# Mutating a nanobody against a CHAP domain-containing protein

The target is a CHAP domain-containing protein from Enterobacterales.

Target sequence: MAWDKHKAVEYARIHAGNSSQKRCAHFVSEAIRHGGAHIHNTPHAKDMASNLYAAGFRPVFGEPREGDIAVIQPIAGHPSGHTSIYDGHGTWYSDFKQYSMYPGAAWRNARPAYQLYRQD

Starting nanobody, numbered sequentially: QVQLVESGGGLVRTGGSLRLSCAASGSGLVINQAKWYRQAPGLQREWIATIDVLGGTDYASSVEGRFTGSRENEETVYLYLNNLEPEDTAVYYCEVYSFLEQRFYWGQGTQVTVSS

This is the structural model for those sequences.
Amino acid sequence: MAWDKHKAVEYARIHAGNSSQKRCAHFVSEAIRHGGAHIHNTPHAKDMASNLYAAGFRPVFGEPREGDIAVIQPIAGHPSGHTSIYDGHGTWYSDFKQYSMYPGAAWRNARPAYQLYRQD
Amino acid sequence: QVQLVESGGGLVRTGGSLRLSCAASGSGLVINQAKWYRQAPGLQREWIATIDVLGGTDYASSVEGRFTGSRENEETVYLYLNNLEPEDTAVYYCEVYSFLEQRFYWGQGTQVTVSS
């Protein structure tokens, strides 16, 4: 196995806060490392794609699955973009708990591009 | 040599149909969300359709019910143009965001000409 996505999701569930601390890229990267994948840090979610590729993740299409990483394009007021890890059951974790992939109303109104990344 | 290429345009009569394609090639470019635009001579580009990662679609009111978007795979999407009218004459463009390069790609466009 290239990593343990269950451990990564468990880390995210235990450590996610109740609201954004503007640290989603660092948080998701730490969760991925707790799953045993070797990913570099970045301060900005928009920069995550190259780190995910280097760690062995690849873009996927279709329904999200446990351990999938979303990377979402920046929007007005949120220049770093957003990233989160999916638990397989409707919850996404960044540095806070999200009940949808788009983490708030500004994101849901803008519906910016996103990409899911997976490593099995 | 990452490229995004629109194709499938042509000359058709009023009431005719065309299938446009948007294809990504080169390493690293996938079509996460495709936005279709068109530009008629002398007018601004107009958004007409979006096809998302899961194949869901959204349309401008000017084309809803006549145009249908679909996703074939991660590198190719289509826009089906039905019941074409002369007002649909334009160059049609596909736009995709590259997460690896953090920039938008546009194709060169494909011309659609609708005669009466």
């Amino acid at each position: 196995m290239a990593w343990d996505k269950h451990k990564a999701v468990e880390y995210a569930r235990i450590h996610a806060g109740n609201s954004s601390q503007k640290r989603c890229a660092h948080f998701v990267s730490e969760a991925i490392r707790h799953g045993g994948a070797h990913i570099h840090n970045t301060p900005h979610a928009k920069d995550m794609a190259s780190n995910l590729y280097a760690a062995g993740f690849r873009p996927v299409f279709g329904e999200p699955r446990e351990g999938d990483i979303a990377v979402i394009q920046p929007i007005a007021g949120h220049p770093s973009g957003h990233t989160s890890i999916y638990d397989g059951h409707g919850t996404w974790y960044s540095d806070f708990k999200q009940y949808s992939m788009y983490p708030g109303a500004a994101w849901r109104n803008a519906r910016p591009a996103y990409q899911l990344y997976r490593q099995d | 040599q990452v490229q995004l290429v629109e194709s499938g345009g042509g000359l058709v009569r009023t009431g005719g149909s065309l299938r446009l394609s948007c294809a990504a090639s080169g390493s690293g470019l996938v079509i996460n969300q495709a936005k279709w635009y068109r530009q008629a001579p002398g007018l601004q580009r107009e958004w007409i359709a979006t096809i998302d990662v899961l194949g869901g679609t959204d349309y401008a009111s000017s084309v809803e019910g006549r145009f249908t978007g679909s996703r074939e795979n991660e590198e190719t999407v289509y826009l089906y143009l039905n019941n074409l009218e002369p007002e649909d004459t334009a160059v049609y463009y596909c736009e995709v965001y590259s997460f690896l390069e953090q920039r938008f790609y546009w194709g060169q466009g494909t011309q659609v000409t609708v005669s009466s």

All structures and binding outcomes here are computed predictions, and none has been measured.

## G55L

G55L is predicted to make the binder far more potent than its parent, the starting nanobody. Gly55 in CDR2 has no stable contact, whereas leucine rests against target Tyr102 and Arg111, probably filling unused space. Nearby contacts rearrange too: binder Asn32 and Gln33 gain hydrogen bonds to the target's Val60 backbone and Tyr102, respectively. This mutant becomes the parent.

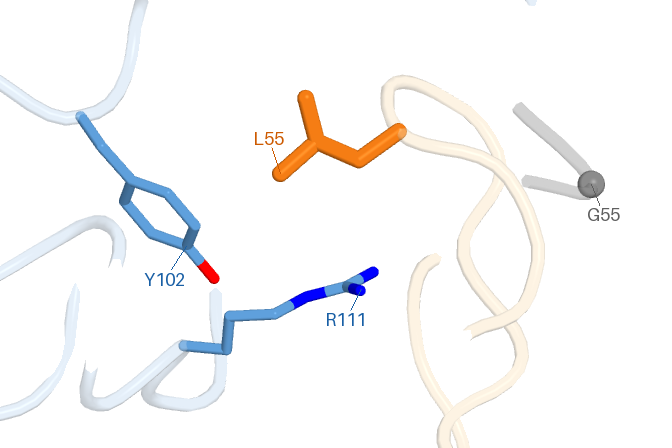
G55L beside target Tyr102 and Arg111, with the old binder overlaid on the new pose (old side chain gray, new one orange, target residues blue). In every panel, a dashed line is a polar contact in that particular model; some don't hold up in repeat predictions, and the text doesn't count them.

## N32Y/D58N

Predicted binding under N32Y/D58N is severely impaired. In the parent, Asn32 in CDR1 bonds to the target's Val60 backbone, and Asp58 in CDR2 forms a salt bridge with target Arg111. The mutant cannot be placed reliably, so added bulk and lost charge are only candidate explanations. The parent stays.

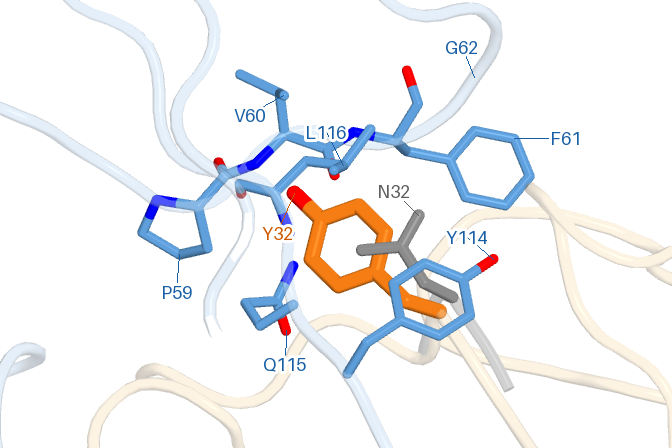
N32Y overlaid on the parent's pose, near target Val60, Phe61 and Tyr114.

## T50S/Y97L

The T50S/Y97L mutant is expected to bind much less tightly than the parent. Leucine at CDR3 position 97 still touches target Gln73 but loses tyrosine's hydrogen bond to it and the contact with Ala113. Ser50 in CDR2 gives up a faint contact with target Arg111, and binder Asp52 loses its salt bridge to that arginine. Either mutation could be responsible, and neither is kept.

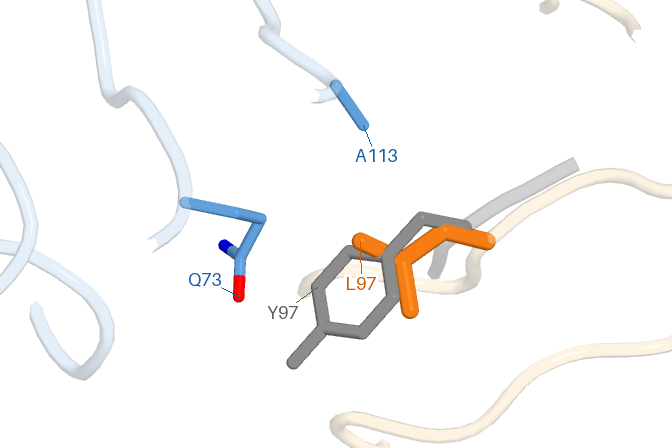
Y97L with target Gln73 and Ala113.

## L54Y/F99V

L54Y/F99V is predicted to leave the binder about as potent as the parent. Tyr54 in CDR2 trades contact with target Pro64 for hydrogen bonds to the Met101 backbone and Tyr114. Val99 in CDR3 keeps phenylalanine's contacts with target Val71, Gln73, Tyr114 and Gln115, but misses Ile72 and Ala113. Both changes may be tolerated, or they may offset each other. The parent is unchanged.

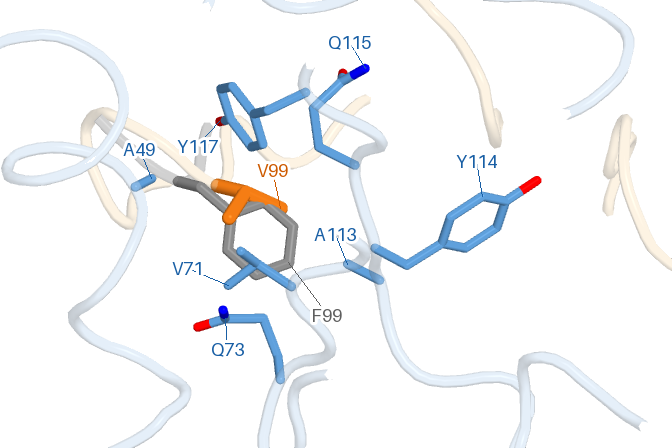
F99V among target Val71, Gln73, Tyr114 and Gln115.

## V30T

Modelled binding under V30T is impaired. Val30 in CDR1 lies against target Pro59 and Phe61, while threonine retains only Pro59. The two side chains are similar in shape, so this nonpolar patch probably prefers a methyl group to a hydroxyl. Valine stays.

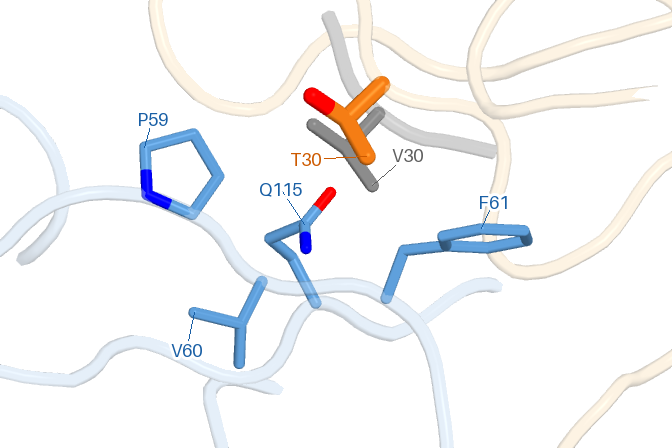
V30T beside target Pro59 and Phe61.

## D58S/Y97P

The D58S/Y97P mutant is expected to bind far less tightly than the parent. No trustworthy pose emerges. Serine lacks the charge that pairs Asp58 with target Arg111, while proline cannot supply Tyr97's hydrogen bond to target Gln73 and may distort the start of CDR3. Their effects cannot be separated, and both are dropped.

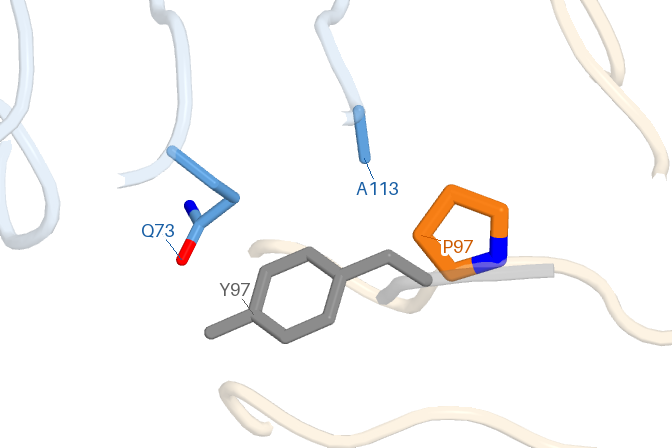
Y97P with target Gln73 and Ala113.

## Y97I

Y97I is predicted to render the binder much less potent. The complex again cannot be modelled with confidence, this time after a single mutation. A short, branched side chain probably cannot replace a ring that touches target Gln73 and Ala113 while offering a hydrogen bond. Tyrosine stays.

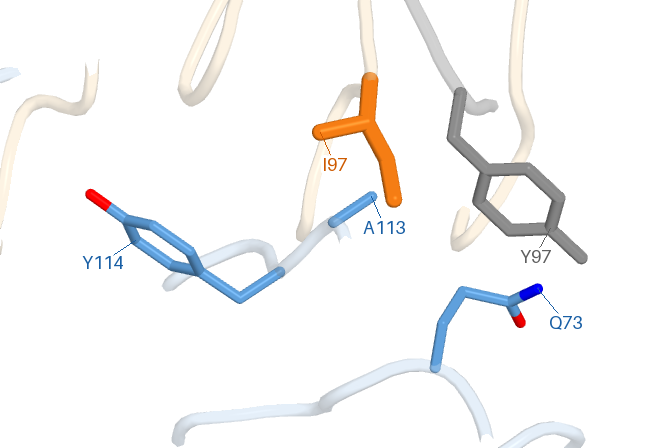
Y97I overlaid on the parent's pose, near target Gln73, Ala113 and Tyr114.

## T50S

Predicted binding under T50S alone is sharply impaired. Thr50 only grazes target Arg111, serine makes no lasting contact, and binder Gln33 loses a hydrogen bond to the target's Pro112 backbone. These small changes hardly explain the drop, though threonine's methyl may help position neighbouring binder residues. Threonine is retained.

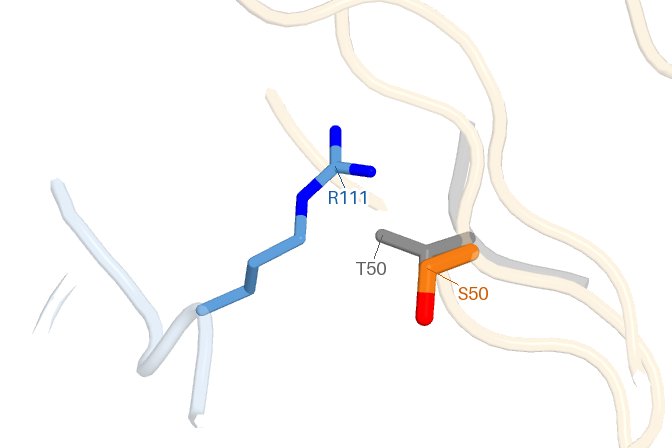
T50S near target Arg111.

## K35M/Y97W

The K35M/Y97W mutant is expected to bind much less tightly than the parent. Met35 in CDR1 lacks the amino group that bonds lysine to the target's Arg111 backbone. Trp97 still touches target Gln73 and Ala113, but without the hydrogen bond. Either polar loss could matter, and both mutations are discarded.

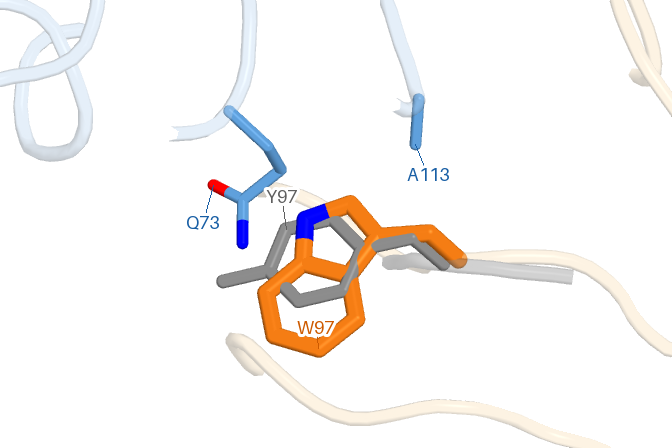
Y97W against target Gln73 and Ala113.

## N32H/F104S

N32H/F104S is predicted to make the binder far less potent. His32 reaches target Phe61 and Gln115 and shifts its hydrogen bond from the Val60 backbone to that of Tyr114. Next door, binder Gln33 loses bonds to the target's Arg111 and Pro112 backbone. Ser104 in CDR3 forfeits only a marginal contact with target Gln73, although phenylalanine may also support the loop. The parent stands.

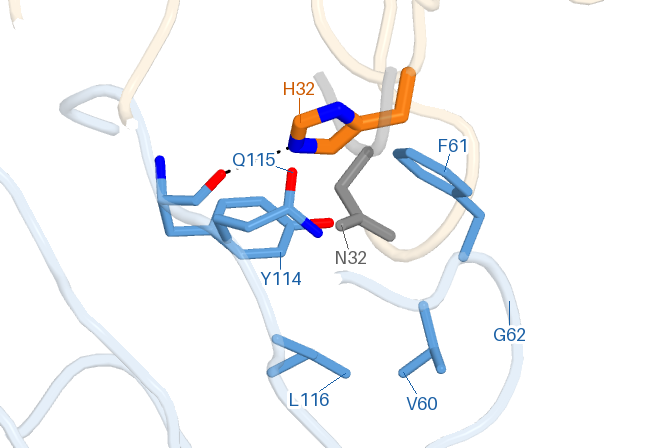
N32H among target Val60, Phe61, Tyr114 and Gln115.

## N32P/D52E

Computed binding under N32P/D52E is greatly impaired. Pro32 touches target Tyr114 and Gln115 but cannot donate a hydrogen bond to Val60. Glu52 in CDR2 preserves aspartate's salt bridge with target Arg111 and hydrogen bond with Tyr114. The contacts cast suspicion on proline, though the longer acid is not cleared. Neither is kept.

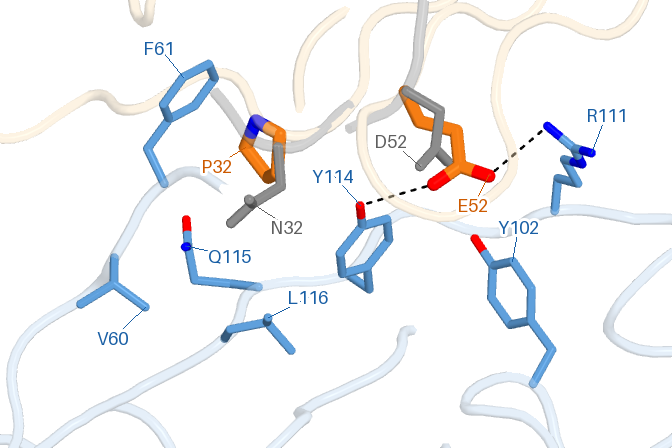
N32P/D52E with target Val60, Arg111, Tyr114 and Gln115.

## I31L/L54W

The I31L/L54W mutant may well bind more tightly than the parent, according to the prediction. Leu54 touches target Pro64, Met101 and Tyr114. Tryptophan keeps the first two, adds Glu63 and Trp92, and hydrogen-bonds to Tyr114. Position 31 in CDR1 just brushes target Phe61 either way. The broad indole ring is the likelier contributor, but is not tested alone. Both mutations enter the new parent.

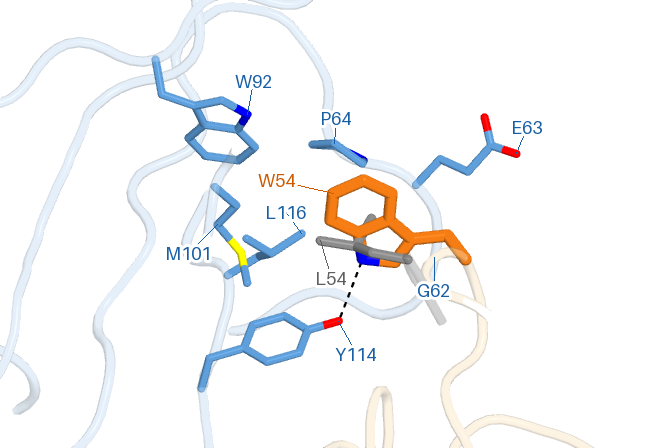
L54W among target Glu63, Pro64, Trp92, Met101 and Tyr114.

## F99D

F99D is predicted to leave the binder far less potent than this parent. The mutant has no dependable pose. Phe99 covers target Val71 to Gln73 and Ala113 to Gln115, and burying a charged carboxylate against these strands would probably be costly. Phenylalanine stays.

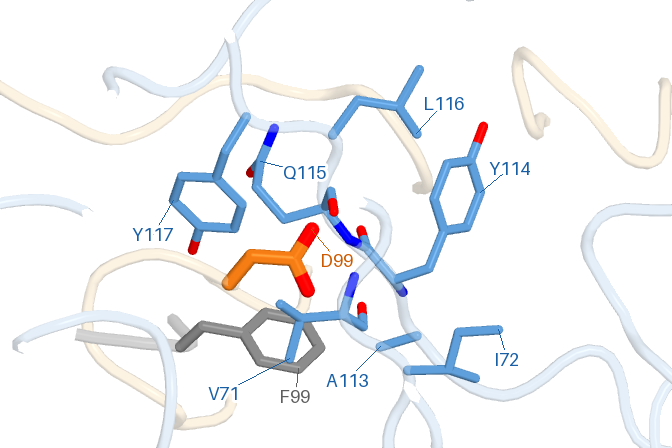
F99D overlaid on the parent's pose, near target Val71, Ile72, Tyr114 and Gln115.

## V53L

Modelled binding under V53L is impaired. Both side chains touch target Phe61 and Gly62 from CDR2, but binder Trp54 loses its hydrogen bond to target Tyr114, and the binder's Gly56 backbone loses one to Arg111. The longer leucine may nudge the loop out of place. Valine is retained.

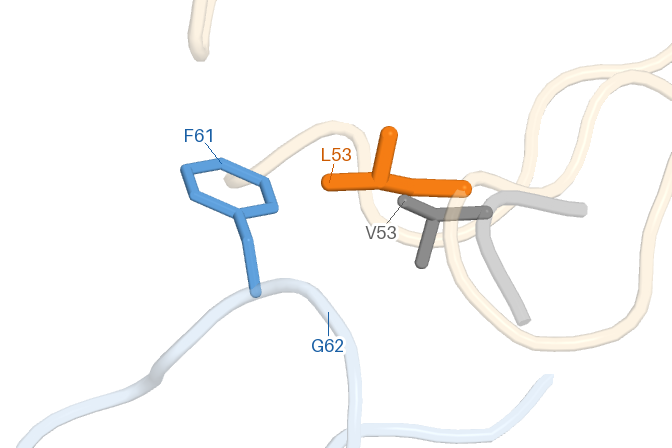
V53L beside target Phe61 and Gly62.

## T50Y/D58W

The T50Y/D58W mutant is expected to bind far less tightly than the parent. Both new rings lean on target Arg111, but its salt bridge with binder Asp58 and its hydrogen bond with binder Gly56 disappear. Two large aromatics may crowd the arginine. The pair is dropped.

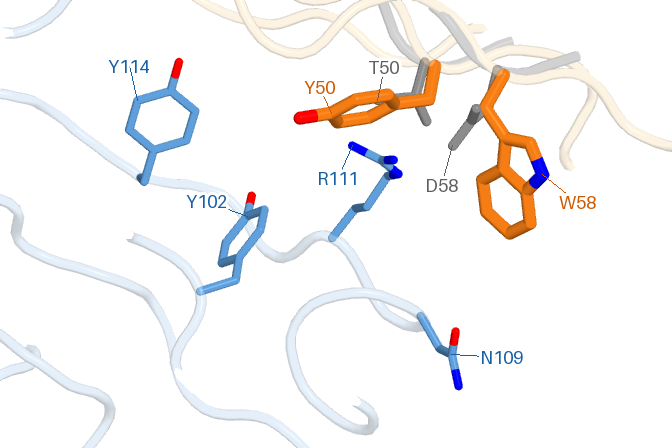
T50Y/D58W near target Tyr102, Asn109, Arg111 and Tyr114.

## N32L

N32L is predicted to render the binder less potent. In this parent, Asn32 hydrogen-bonds to target Tyr114 and the Gly62 backbone. Leucine spreads further, reaching target Gln115 and Leu116, but makes neither bond. Well-placed polar contacts seem to be worth more here than extra nonpolar surface, so asparagine stays.

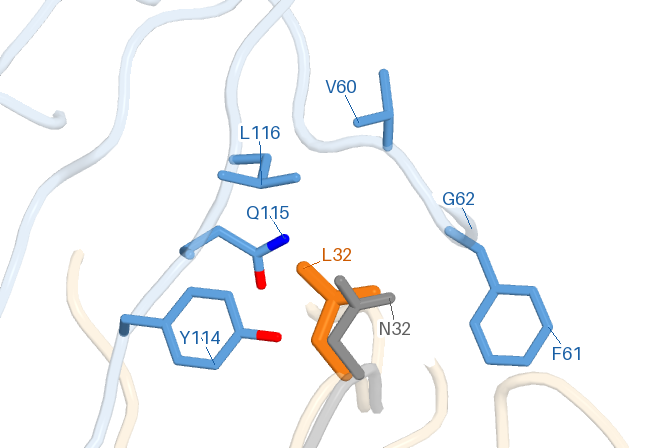
N32L among target Phe61, Gly62, Tyr114, Gln115 and Leu116.

## L31W/T57N

Predicted binding under L31W/T57N is improved. Trp31 only skims target Phe61 and Gln115, and Asn57 in CDR2, like threonine, has little contact with target Arg111. Elsewhere, binder Lys35 gains a hydrogen bond to the target's Ala110 backbone, while binder Asp58 loses its salt bridge and Trp54 its hydrogen bond. The contacts offer no clear explanation. Both mutations are carried into the new parent.

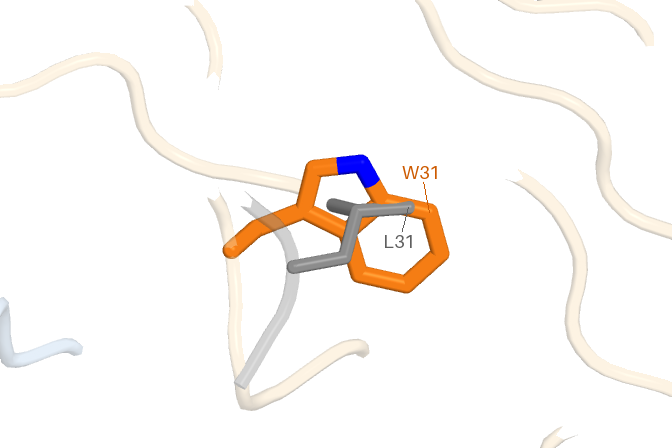
L31W, with no target residue close enough to be drawn.

## D58N/F99M

The D58N/F99M mutant is expected to bind about as tightly as the parent. Asp58 now has no salt bridge to lose, and asparagine simply rests on target Arg111. Met99 gives up target Ile72 and Ala113 but reaches Tyr117, so a flexible nonpolar chain appears able to stand in for the ring. The parent is kept.

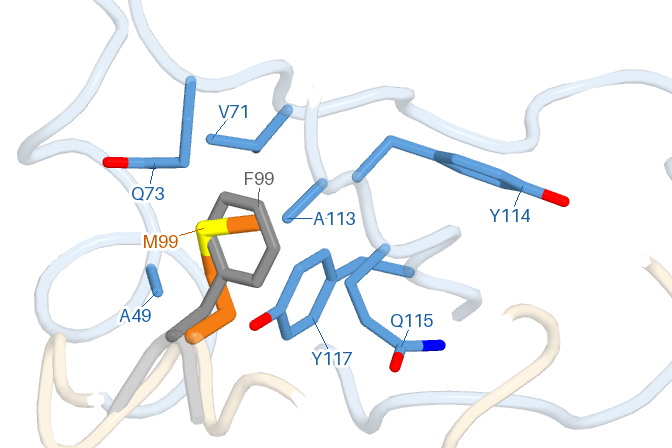
F99M among target Val71, Gln73, Tyr114, Gln115 and Tyr117.

## D52Y/L100I

D52Y/L100I is predicted to make the binder much less potent. Tyr52 touches target Arg111 and Tyr114 but loses aspartate's hydrogen bond to the latter, and binder Asn32 loses its bonds to target Gly62 and Tyr114. Ile100 in CDR3 sits more firmly on target Tyr53 than leucine does. Disruption around Tyr114 is a plausible cause, though neither mutation is isolated. Both are discarded.

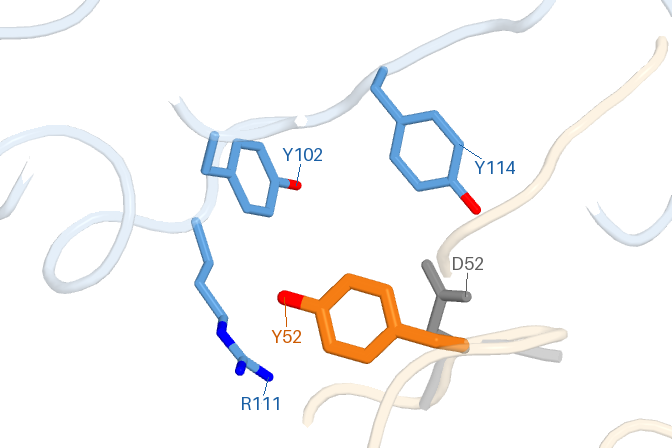
D52Y with target Tyr102, Arg111 and Tyr114.

## The final design: I31W/L54W/G55L/T57N

The best design carries four changes from the start. It has a confidently modelled interface and is predicted to bind far better than the starting nanobody.

Final sequence: QVQLVESGGGLVRTGGSLRLSCAASGSGLVWNQAKWYRQAPGLQREWIATIDVWLGNDYASSVEGRFTGSRENEETVYLYLNNLEPEDTAVYYCEVYSFLEQRFYWGQGTQVTVSS

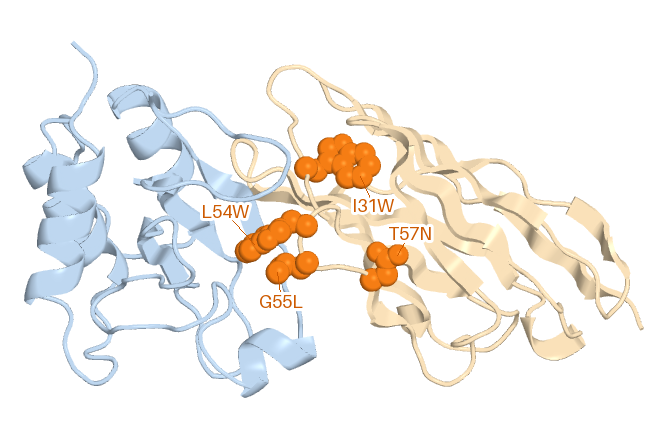
The final complex, with the target pale blue, the binder pale orange and the changed side chains as orange spheres.

## What this target wants from a binder

The predictions favor nonpolar bulk in the middle of CDR2. Leu55, the only mutation to give a gain on its own, covers target Tyr102 and Tyr114, while Trp54 spans Pro64, Trp92 and Met101. Valines suit binder positions 30 and 53, beside target Phe61. Position 99 needs a nonpolar side chain against the target's strands: phenylalanine fits, and valine and methionine appear tolerated in double mutants.

They also favor keeping the hydrogen bonds around these patches. Binder Asn32 and Asp52 engage target Tyr114, Gln33 engages Tyr102, Lys35 holds the Ala110 and Arg111 backbone, and Tyr97 engages Gln73. The salt bridge from binder Asp58 seems dispensable in the final design, and Trp31 and Asn57 help as a pair for unclear reasons.

Avoid an acid at binder position 99, a hydroxyl at 30, extra length at 53, and replacing Asn32 or Tyr97. Keep Thr50 too, since even a residue that scarcely meets the target can matter greatly to predicted binding.